A nanobody against sulfurtransferase TusD

A glutamine on a helix of the sulfurtransferase TusD sits where all three binding loops of a designed nanobody meet. Its amide can give and accept hydrogen bonds, while its carbon stem offers a surface for nonpolar groups. All structures and outcomes here come from computation, and none has been measured at the bench.

The target sequence is: MRFALMVTGPAYGTQQASSALQFAQAVLAEGHELSSVFFYREGVYNANQFTSPASDEYDLVRGWQALNETQGVELHICVAAALRRGVADETEAKRLGLSGANLQHGFTLSGLGALAQAALTCDRMVQF

The starting nanobody, numbered sequentially rather than by an antibody scheme, is: EVQLVESGGGLVQAGGSLRLSCVASGIISPFSLLAWYRQPPGNERDWVATIIGSKTKYADSVKGRFTVSRDNAKNTLYLQMNSLEPEDTATYYCWDGYRNIWGQGTLVTVSS

The predicted pose of the binder on its target:
């Protein structure tokens, strides 16, 4: 079964993102396909490389990066939601005259077209 | 809390083999994404191999030479390394992606 996820909760302060990451790992472990995760609203904070959790907390930002690196899961960050919340890649940072970029490696700024494509091609879409 | 401890590193000649073990101090979820990474001297930590469920994946540089496996009854992750090359010299780390915890590492030195 092919899954896509939508994550609207921030990396910390709720259990939405941690539940999403655990679900993603369970889907893959059960032999299903997870093609993409789309981060929207506060979910864009999952891609902020400056996130530095305490040593006894789960590092969600690097947990997501590992799924991209090792499993090929696409990690799409809504560009409008990200820029509104201060998350930018090198391209957008230069275009906007920002002092630097903070998008974690493994994530891609994307438009709503990526979400639409995932919804049209997956068997299940799960929102967190 | 779960801790990960790597062992099995050492000095080996090029062409040789080593088997690394990573033992967890507690139960690891069968859904955990488990991985081996390595950090060559003076370089960044690089991904080597991953196992999740029954699926395995490998970095191109180690495909066909390295095999990752797990023994859930022993809470142990393995890395079988064959046809070792000097470029494989690194500190090897195991990683539990479910809890995002790392072991302390085991040094592998491959001499020419």
């Amino acid at each position: 079964m092919r899954f896509a996820l939508m994550v609207t909760g921030p990396a910390y302060g709720t259990q939405q993102a941690s539940s999403a990451l655990q679900f993603a790992q369970a889907v893959l472990a059960e032999g299903h396909e997870l093609s993409s995760v789309f981060f929207y609203r506060e979910g864009v904070y999952n891609a902020n490389q400056f996130t530095s959790p305490a040593s006894d907390e789960y590092d969600l930002v690097r947990g997501w990066q590992a799924l991209n690196e090792t499993q090929g899961v696409e990690l799409h960050i809504c560009v409008a939601a990200a820029l509104r919340r201060g998350v930018a890649d090198e391209t957008e940072a230069k275009r906007l005259g920002l002092s630097g970029a903070n998008l974690q490696h493994g994530f891609t700024l994307s438009g709503l077209g990526a979400l639409a494509q995932a919804a049209l091609t997956c068997d299940r879409m799960v929102q967190f | 809390e779960v801790q990960l401890v790597e062992s099995g590193g050492g000095l080996v000649q090029a062409g040789g083999s080593l088997r690394l073990s990573c033992v967890a101090s507690g139960i690891i979820s069968p859904f955990s994404l488990l991985a081996w990474y390595r950090q060559p001297p003076g370089n960044e930590r690089d991904w080597v191999a991953t196992i999740i469920g029954s699926k395995t994946k490998y970095a191109d540089s180690v495909k066909g030479r390295f095999t990752v496996s797990r023994d859930n009854a022993k809470n142990t992750l393995y890395l079988q390394m064959n046809s070792l090359e000097p470029e494989d010299t690194a500190t090897y780390y195991c990683w539990d992606g479910y809890r995002n915890i790392w072991g302390q590492g085991t040094l592998v030195t491959v001499s020419s």

The glutamine is the target's Q25. The binder's L33 (CDR1) and G97 (CDR3) hydrogen-bond to it through their backbones, and I52 (CDR2) lies against it. Nearby, the binder's F31 covers the target's A26, A29 and E30, while the binder's W47, T50, K57 and W95 meet a helical stretch from target A66 to Q71. Each trial edits the running best, initially this design, and is compared with it.

Trial 1 makes K55R+Y98L, and computed binding goes up. In CDR2, K55 only grazes the target's H32, whereas arginine rests against target L28 and hydrogen-bonds to Q71 and the H32 backbone. In CDR3, Y98 gives up hydrogen bonds to the target's Q22 and Y58 for a leucine nestled among L21, Q22 and Y58. Arginine's reach and leucine's nonpolar fit could both help. Both edits are carried forward.

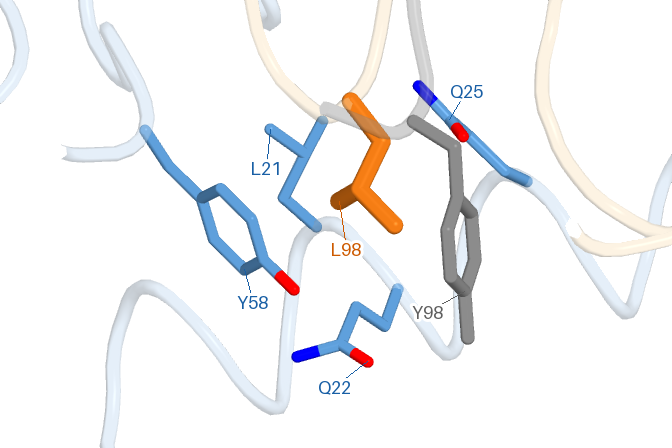
Y98L beside target L21, Q22, Q25 and Y58, with the old side chain gray, the new one orange and target residues blue. Only one of the repeated predictions is pictured each time, with dashes for its possible hydrogen bonds; the description keeps to bonds found in a majority of the models.

With R55K+L98F in trial 2, computed binding goes down. Lysine keeps the hydrogen bond to the target's Q71 but loses L28 and H32. Phenylalanine touches target Q22 without leucine's contacts to L21 and Y58, perhaps because a flat ring fits there less well than a branched chain.

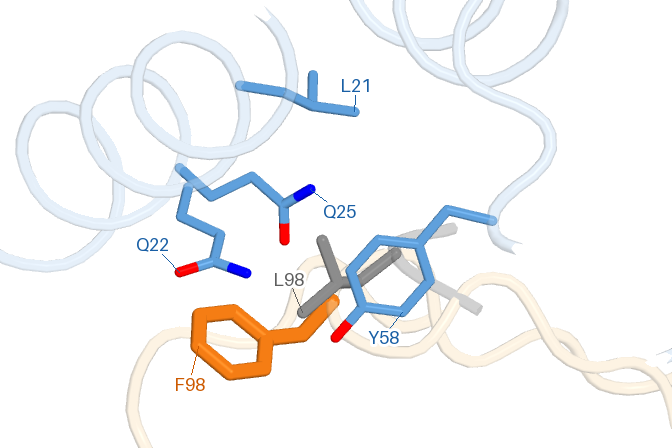
L98F with target L21, Q22, Q25 and Y58.

Trial 3, S32P+G97V, lowers computed binding. Proline in CDR1 remains as marginal to the target's Q25 as serine is. Valine adds a contact with target A66, but the neighboring binder L98 loses target Q22. The added bulk may displace CDR3, although proline could also contribute by stiffening CDR1.

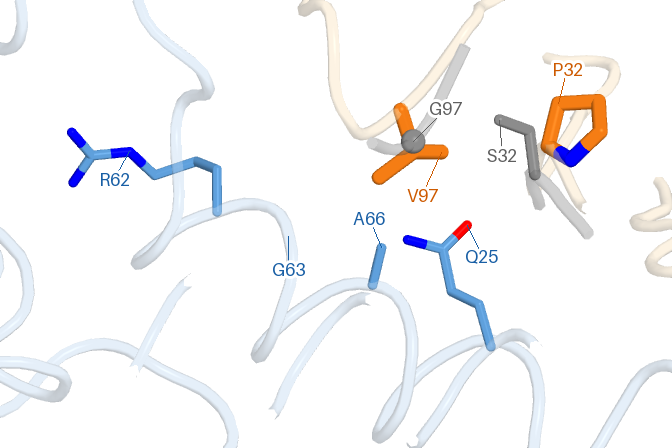
G97V and S32P with target Q25, R62, G63 and A66.

Computed binding under S32D+I52Y, trial 4, falls steeply. The variant has no reliable placement on the target, so its contacts cannot be read. The original I52 fits against the target's Q25, L28 and A29, a spot that may not suit a long aromatic ring, and aspartate brings a charge to a position near Q25.

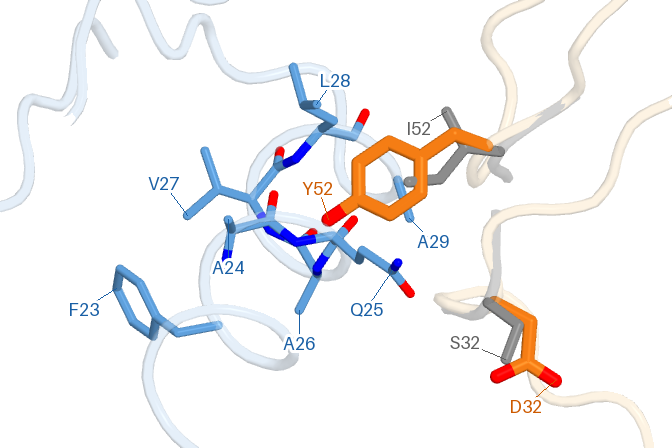
I52Y and S32D, laid onto the earlier pose, with target F23 through A29.

Trial 5 tries I52V+G53W, and computed binding drops sharply, again without a dependable pose. Valine shortens the side chain serving the target's L28 and A29, while tryptophan puts the largest side chain where glycine skims A29. Either could disturb the seating of CDR2.

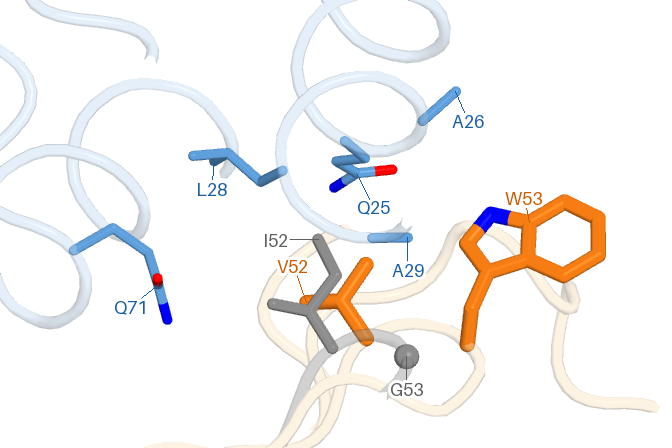
I52V and G53W with target Q25, A26, L28, A29 and Q71.

In trial 6, G53Y+R55F sends computed binding far down. No trustworthy complex emerges. Phenylalanine cannot supply arginine's hydrogen bonds to the target's H32 and Q71, and tyrosine may lack room beside target A29.

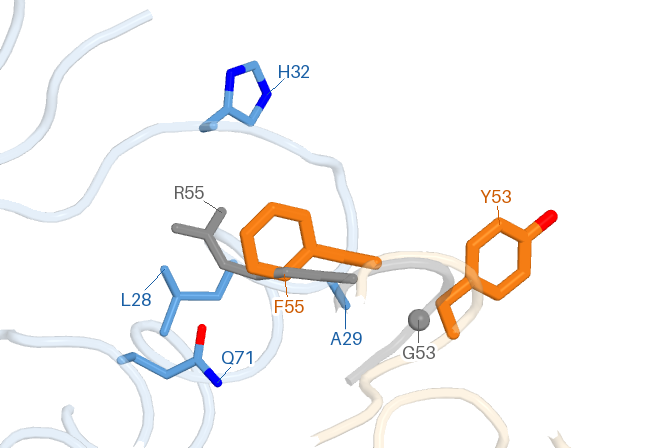
R55F and G53Y with target L28, A29, H32 and Q71.

F31Y+G53V follows in trial 7, with a large fall in computed binding and an uncertain pose. The binder's F31 covers two target alanines and E30, where an added hydroxyl might be awkward to accommodate. Valine is modest in size, but it still removes glycine's backbone freedom, which the CDR2 turn may need.

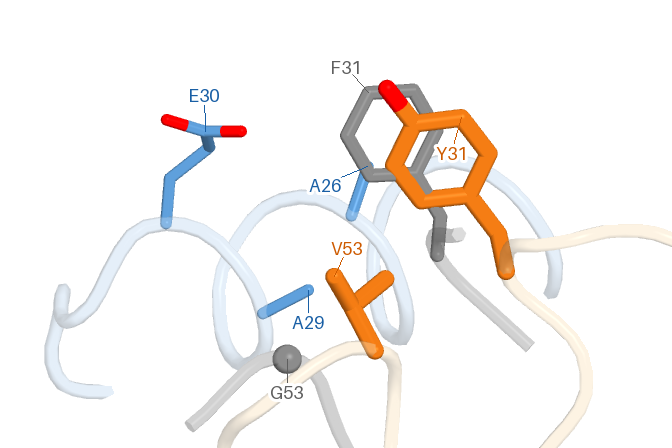
F31Y and G53V with target A26, A29 and E30.

Trial 8 brings R55H+G97E, and computed binding goes down a long way. The model cannot settle on a placement. Histidine is probably too short to span the target's L28, H32 and Q71 as arginine does, and glutamate introduces a charge close to target Q25 and G63.

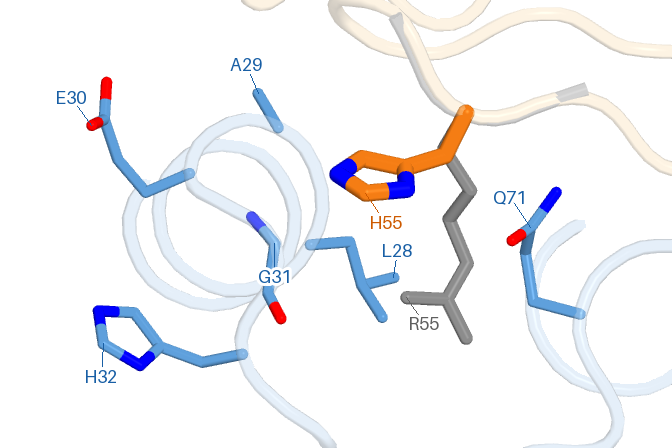
R55H with target L28, A29, E30, G31, H32 and Q71.

For I52Y+G53Y in trial 9, computed binding is much lower, and the pose is unresolved. Adjacent rings replace a compact isoleucine and a glycine facing the target's A29, so crowding is a plausible cause. Each tyrosine has appeared before, but neither on its own.

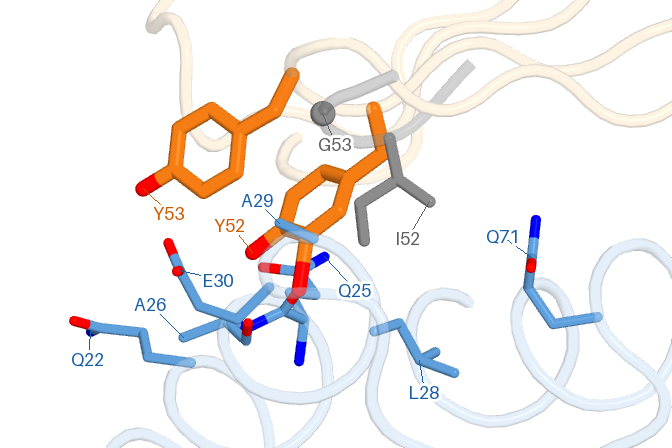
I52Y and G53Y with target Q22, Q25, A26, L28, A29, E30 and Q71.

Trial 10 pairs I52E+L98F, and computed binding plunges. No credible pose remains. Since L98F still allows one in trial 2, suspicion falls mainly on the glutamate, whose carboxylate would be costly to bury against the target's L28 and A29.

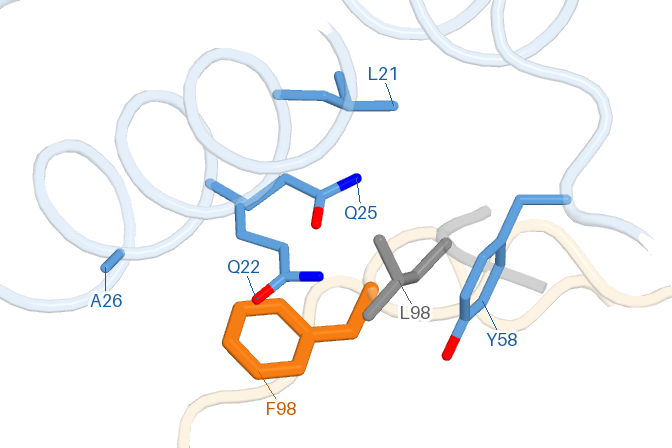
L98F with target L21, Q22, Q25, A26 and Y58.

After F31I+T50L in trial 11, computed binding is down heavily, with no secure docking. Isoleucine lacks the broad face that phenylalanine presents to the target's A26, A29 and E30. In CDR2, leucine outgrows the threonine resting on target T70. Keeping a contact nonpolar may not be enough when its shape changes.

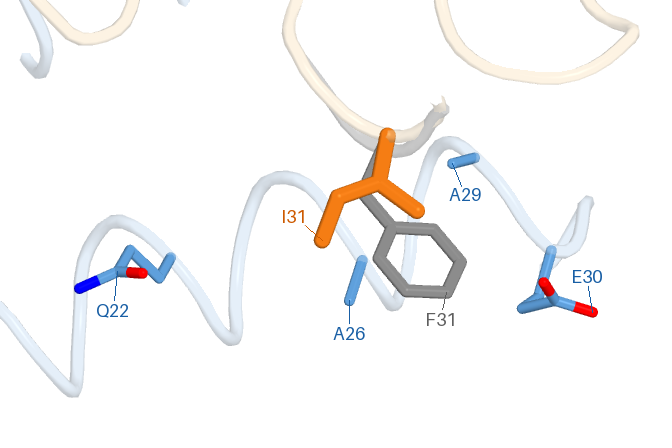
F31I with target Q22, A26, A29 and E30.

Trial 12, S32D+G53M, takes computed binding far below the running best and leaves the pose in doubt. Methionine is flexible, yet it too adds bulk beside the target's A29. The aspartate near target Q25, shared with trial 4, is an equally possible cause.

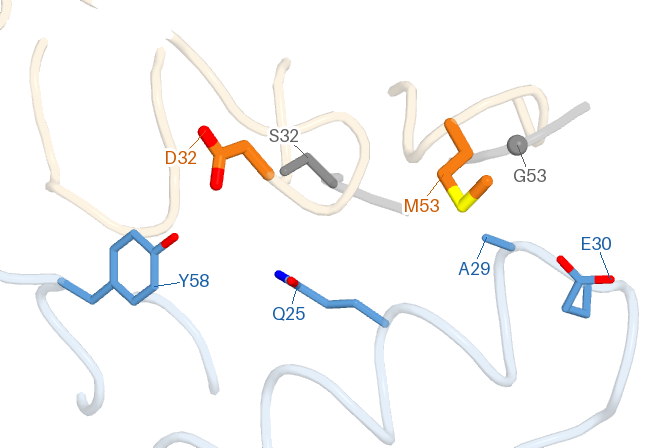
G53M and S32D with target Q25, A29, E30 and Y58.

With S54G+N100T in trial 13, computed binding goes up sharply. S54 in CDR2 only brushes the target's A29, and glycine makes no lasting contact. In CDR3, threonine stays against target D59 but hydrogen-bonds to its backbone, where asparagine bonds to its side chain. Elsewhere, the binder's L33 gains packing with the target's Q25 and Q71, and framework Y37 gains a hydrogen bond to target E69. The binder's L98 and R99 leave target Y58, and its R55 now bonds to the backbone of target L28 instead of H32.

These scattered changes suggest that the whole nanobody resettles, perhaps through a freer CDR2 turn, a new grip on the target's D59, or both. The two edits enter the running best together.

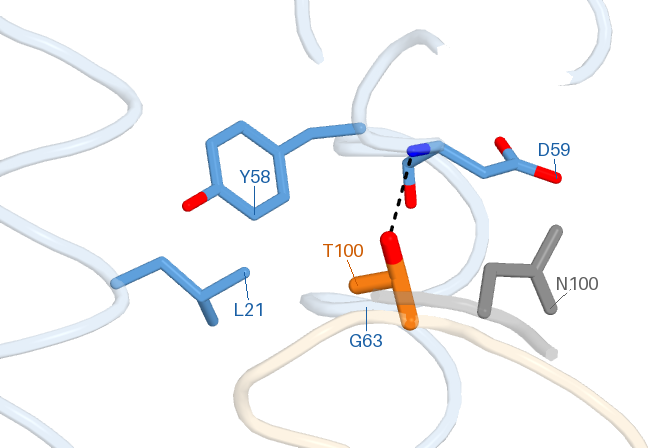
N100T with target L21, Y58, D59 and G63.

Trial 15 and its predecessor each alter the binder's G97. Trial 14 makes G53Y+G97K, and computed binding drops steeply, with no reliable pose. The G97 backbone hydrogen-bonds to the target's Q25, and so close an approach may leave little space for a long, charged lysine. Tyrosine again adds bulk to the CDR2 turn.

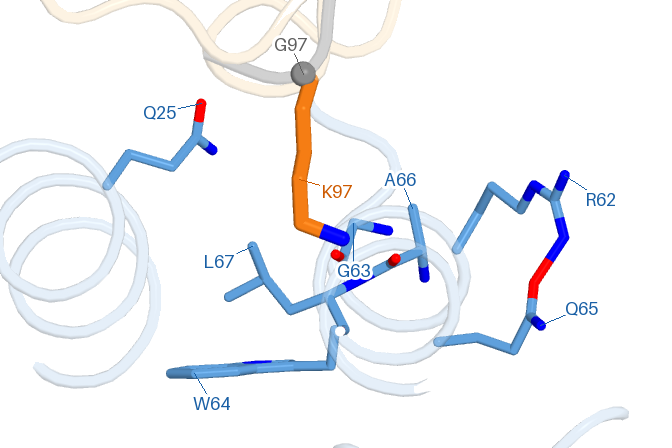
G97K, laid onto the earlier pose, with target Q25 and R62 through L67.

Under T50S+G97L, trial 15, computed binding goes down. Serine keeps the target's T70 and adds a hydrogen bond to Q71. Leucine reaches target L21, Q25, G63 and A66, but glycine's backbone bond to Q25 disappears. The binder's F31 also loses target A26, and its L33 loses packing with target Q25. Filling this space seems to come at the expense of established contacts, though the serine may share the responsibility.

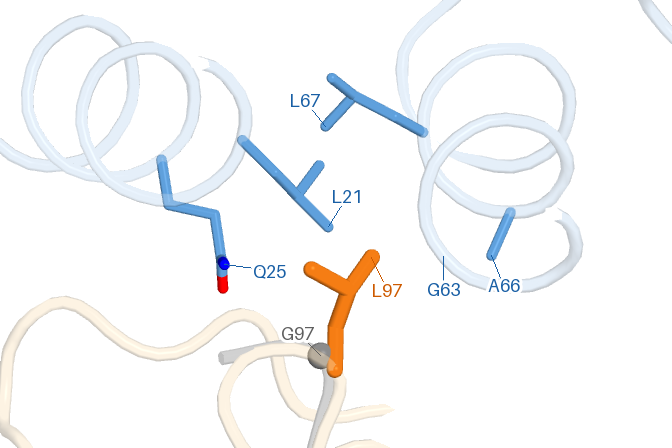
G97L with target L21, Q25, G63, A66 and L67.

Trial 16 introduces R55L+K57I, and computed binding falls a long way. The pose cannot be trusted. The original CDR2 side chains donate hydrogen bonds to the target backbone, R55 at L28 and K57 at Q71. Neither aliphatic replacement can do so, and both remove a positive charge.

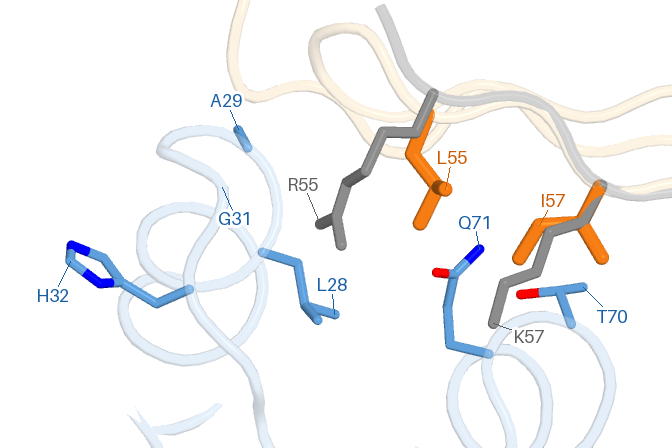
R55L and K57I, laid onto the earlier pose, with target L28, A29, G31, H32, T70 and Q71.

I52K+T100S, in trial 17, brings a large decline in computed binding and no convincing complex. Lysine, like glutamate earlier, puts a charge where isoleucine meets the target's L28 and A29, which suggests that neither sign suits this patch. Serine removes threonine's methyl group beside target D59.

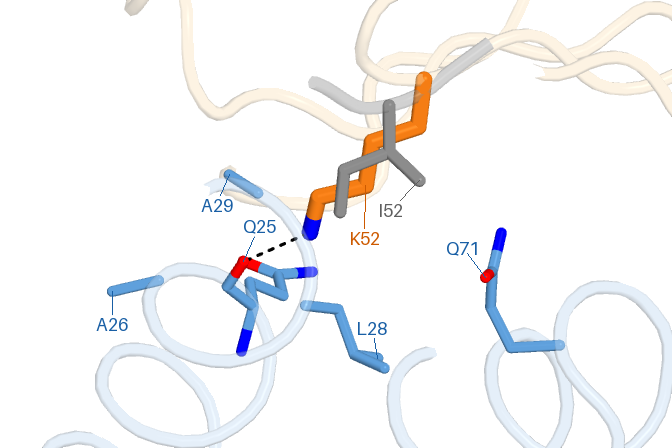
I52K with target Q25, A26, L28, A29 and Q71.

In trial 18, R55K+T100S drives computed binding far down. Lysine merely grazes the target's L28, without arginine's hydrogen bond to its backbone. Serine still touches target D59 but also loses its backbone bond, and the binder's Y37 and W47 both let go of target E69. Though both edits are conservative, arginine's forked tip and threonine's methyl may be what position these bonds.

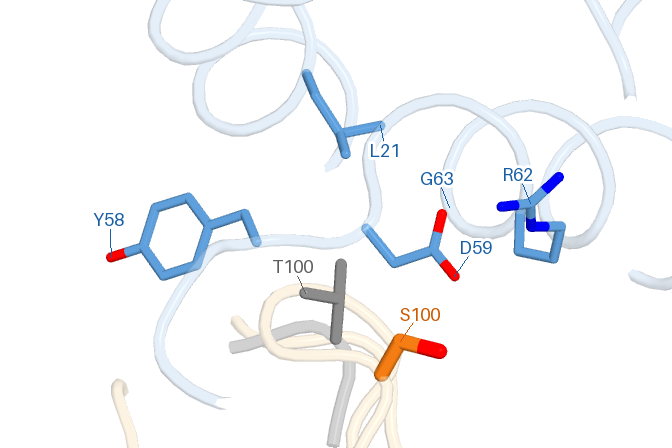
T100S with target L21, Y58, D59, R62 and G63.

Trial 19 makes L33T+K57L, and computed binding goes down greatly. Threonine keeps the backbone bond to the target's Q25 and replaces leucine's packing with hydrogen bonds to Q25 and Q71. Leucine at binder position 57 still lies against target Q71 but cannot bond to its backbone, and the binder's I52 shifts from target Q25 toward Q71. The new polar contacts apparently do not repay the lost packing and the lost lysine bond.

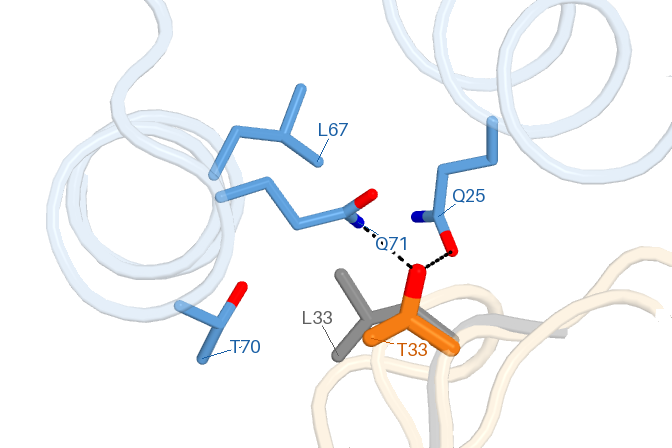
L33T with target Q25, L67, T70 and Q71.

The best design overall is that of trial 13, carrying K55R+Y98L+S54G+N100T. Its computed binding is far above the start's, and its interface is predicted with confidence.

Its sequence is: EVQLVESGGGLVQAGGSLRLSCVASGIISPFSLLAWYRQPPGNERDWVATIIGGRTKYADSVKGRFTVSRDNAKNTLYLQMNSLEPEDTATYYCWDGLRTIWGQGTLVTVSS

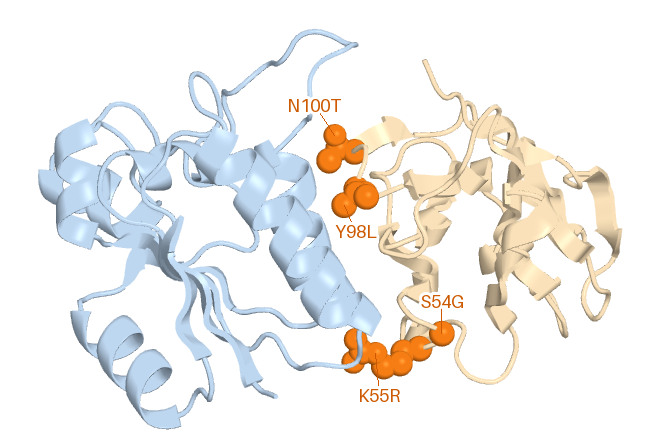
The final complex, with the target pale blue, the binder pale orange and side chains that differ from the start as orange spheres.

Because the edits come in pairs, preferences at single positions remain inferences. The predictions favor a closely fitted nonpolar center: binder F31 over the target's A26, A29 and E30, binder I52 against target Q25, L28 and A29, and binder leucines at 33 and 98 around target Q25. At the edges they favor hydrogen bonds to the target backbone, from binder R55 to L28, K57 to Q71 and T100 to D59. Binder Y37, W47 and T50 hold the target's E69 and T70, while binder W95 and W102 rest against target R62, though these aromatics are never varied.

The predictions also favor glycine at binder positions 53 and 97 and, alongside T100, at 54. They disfavor charge or a changed shape at 52, added side chains at 53 or 97, replacing R55 even with lysine, and trading the binder's packing around target Q25 for new contacts.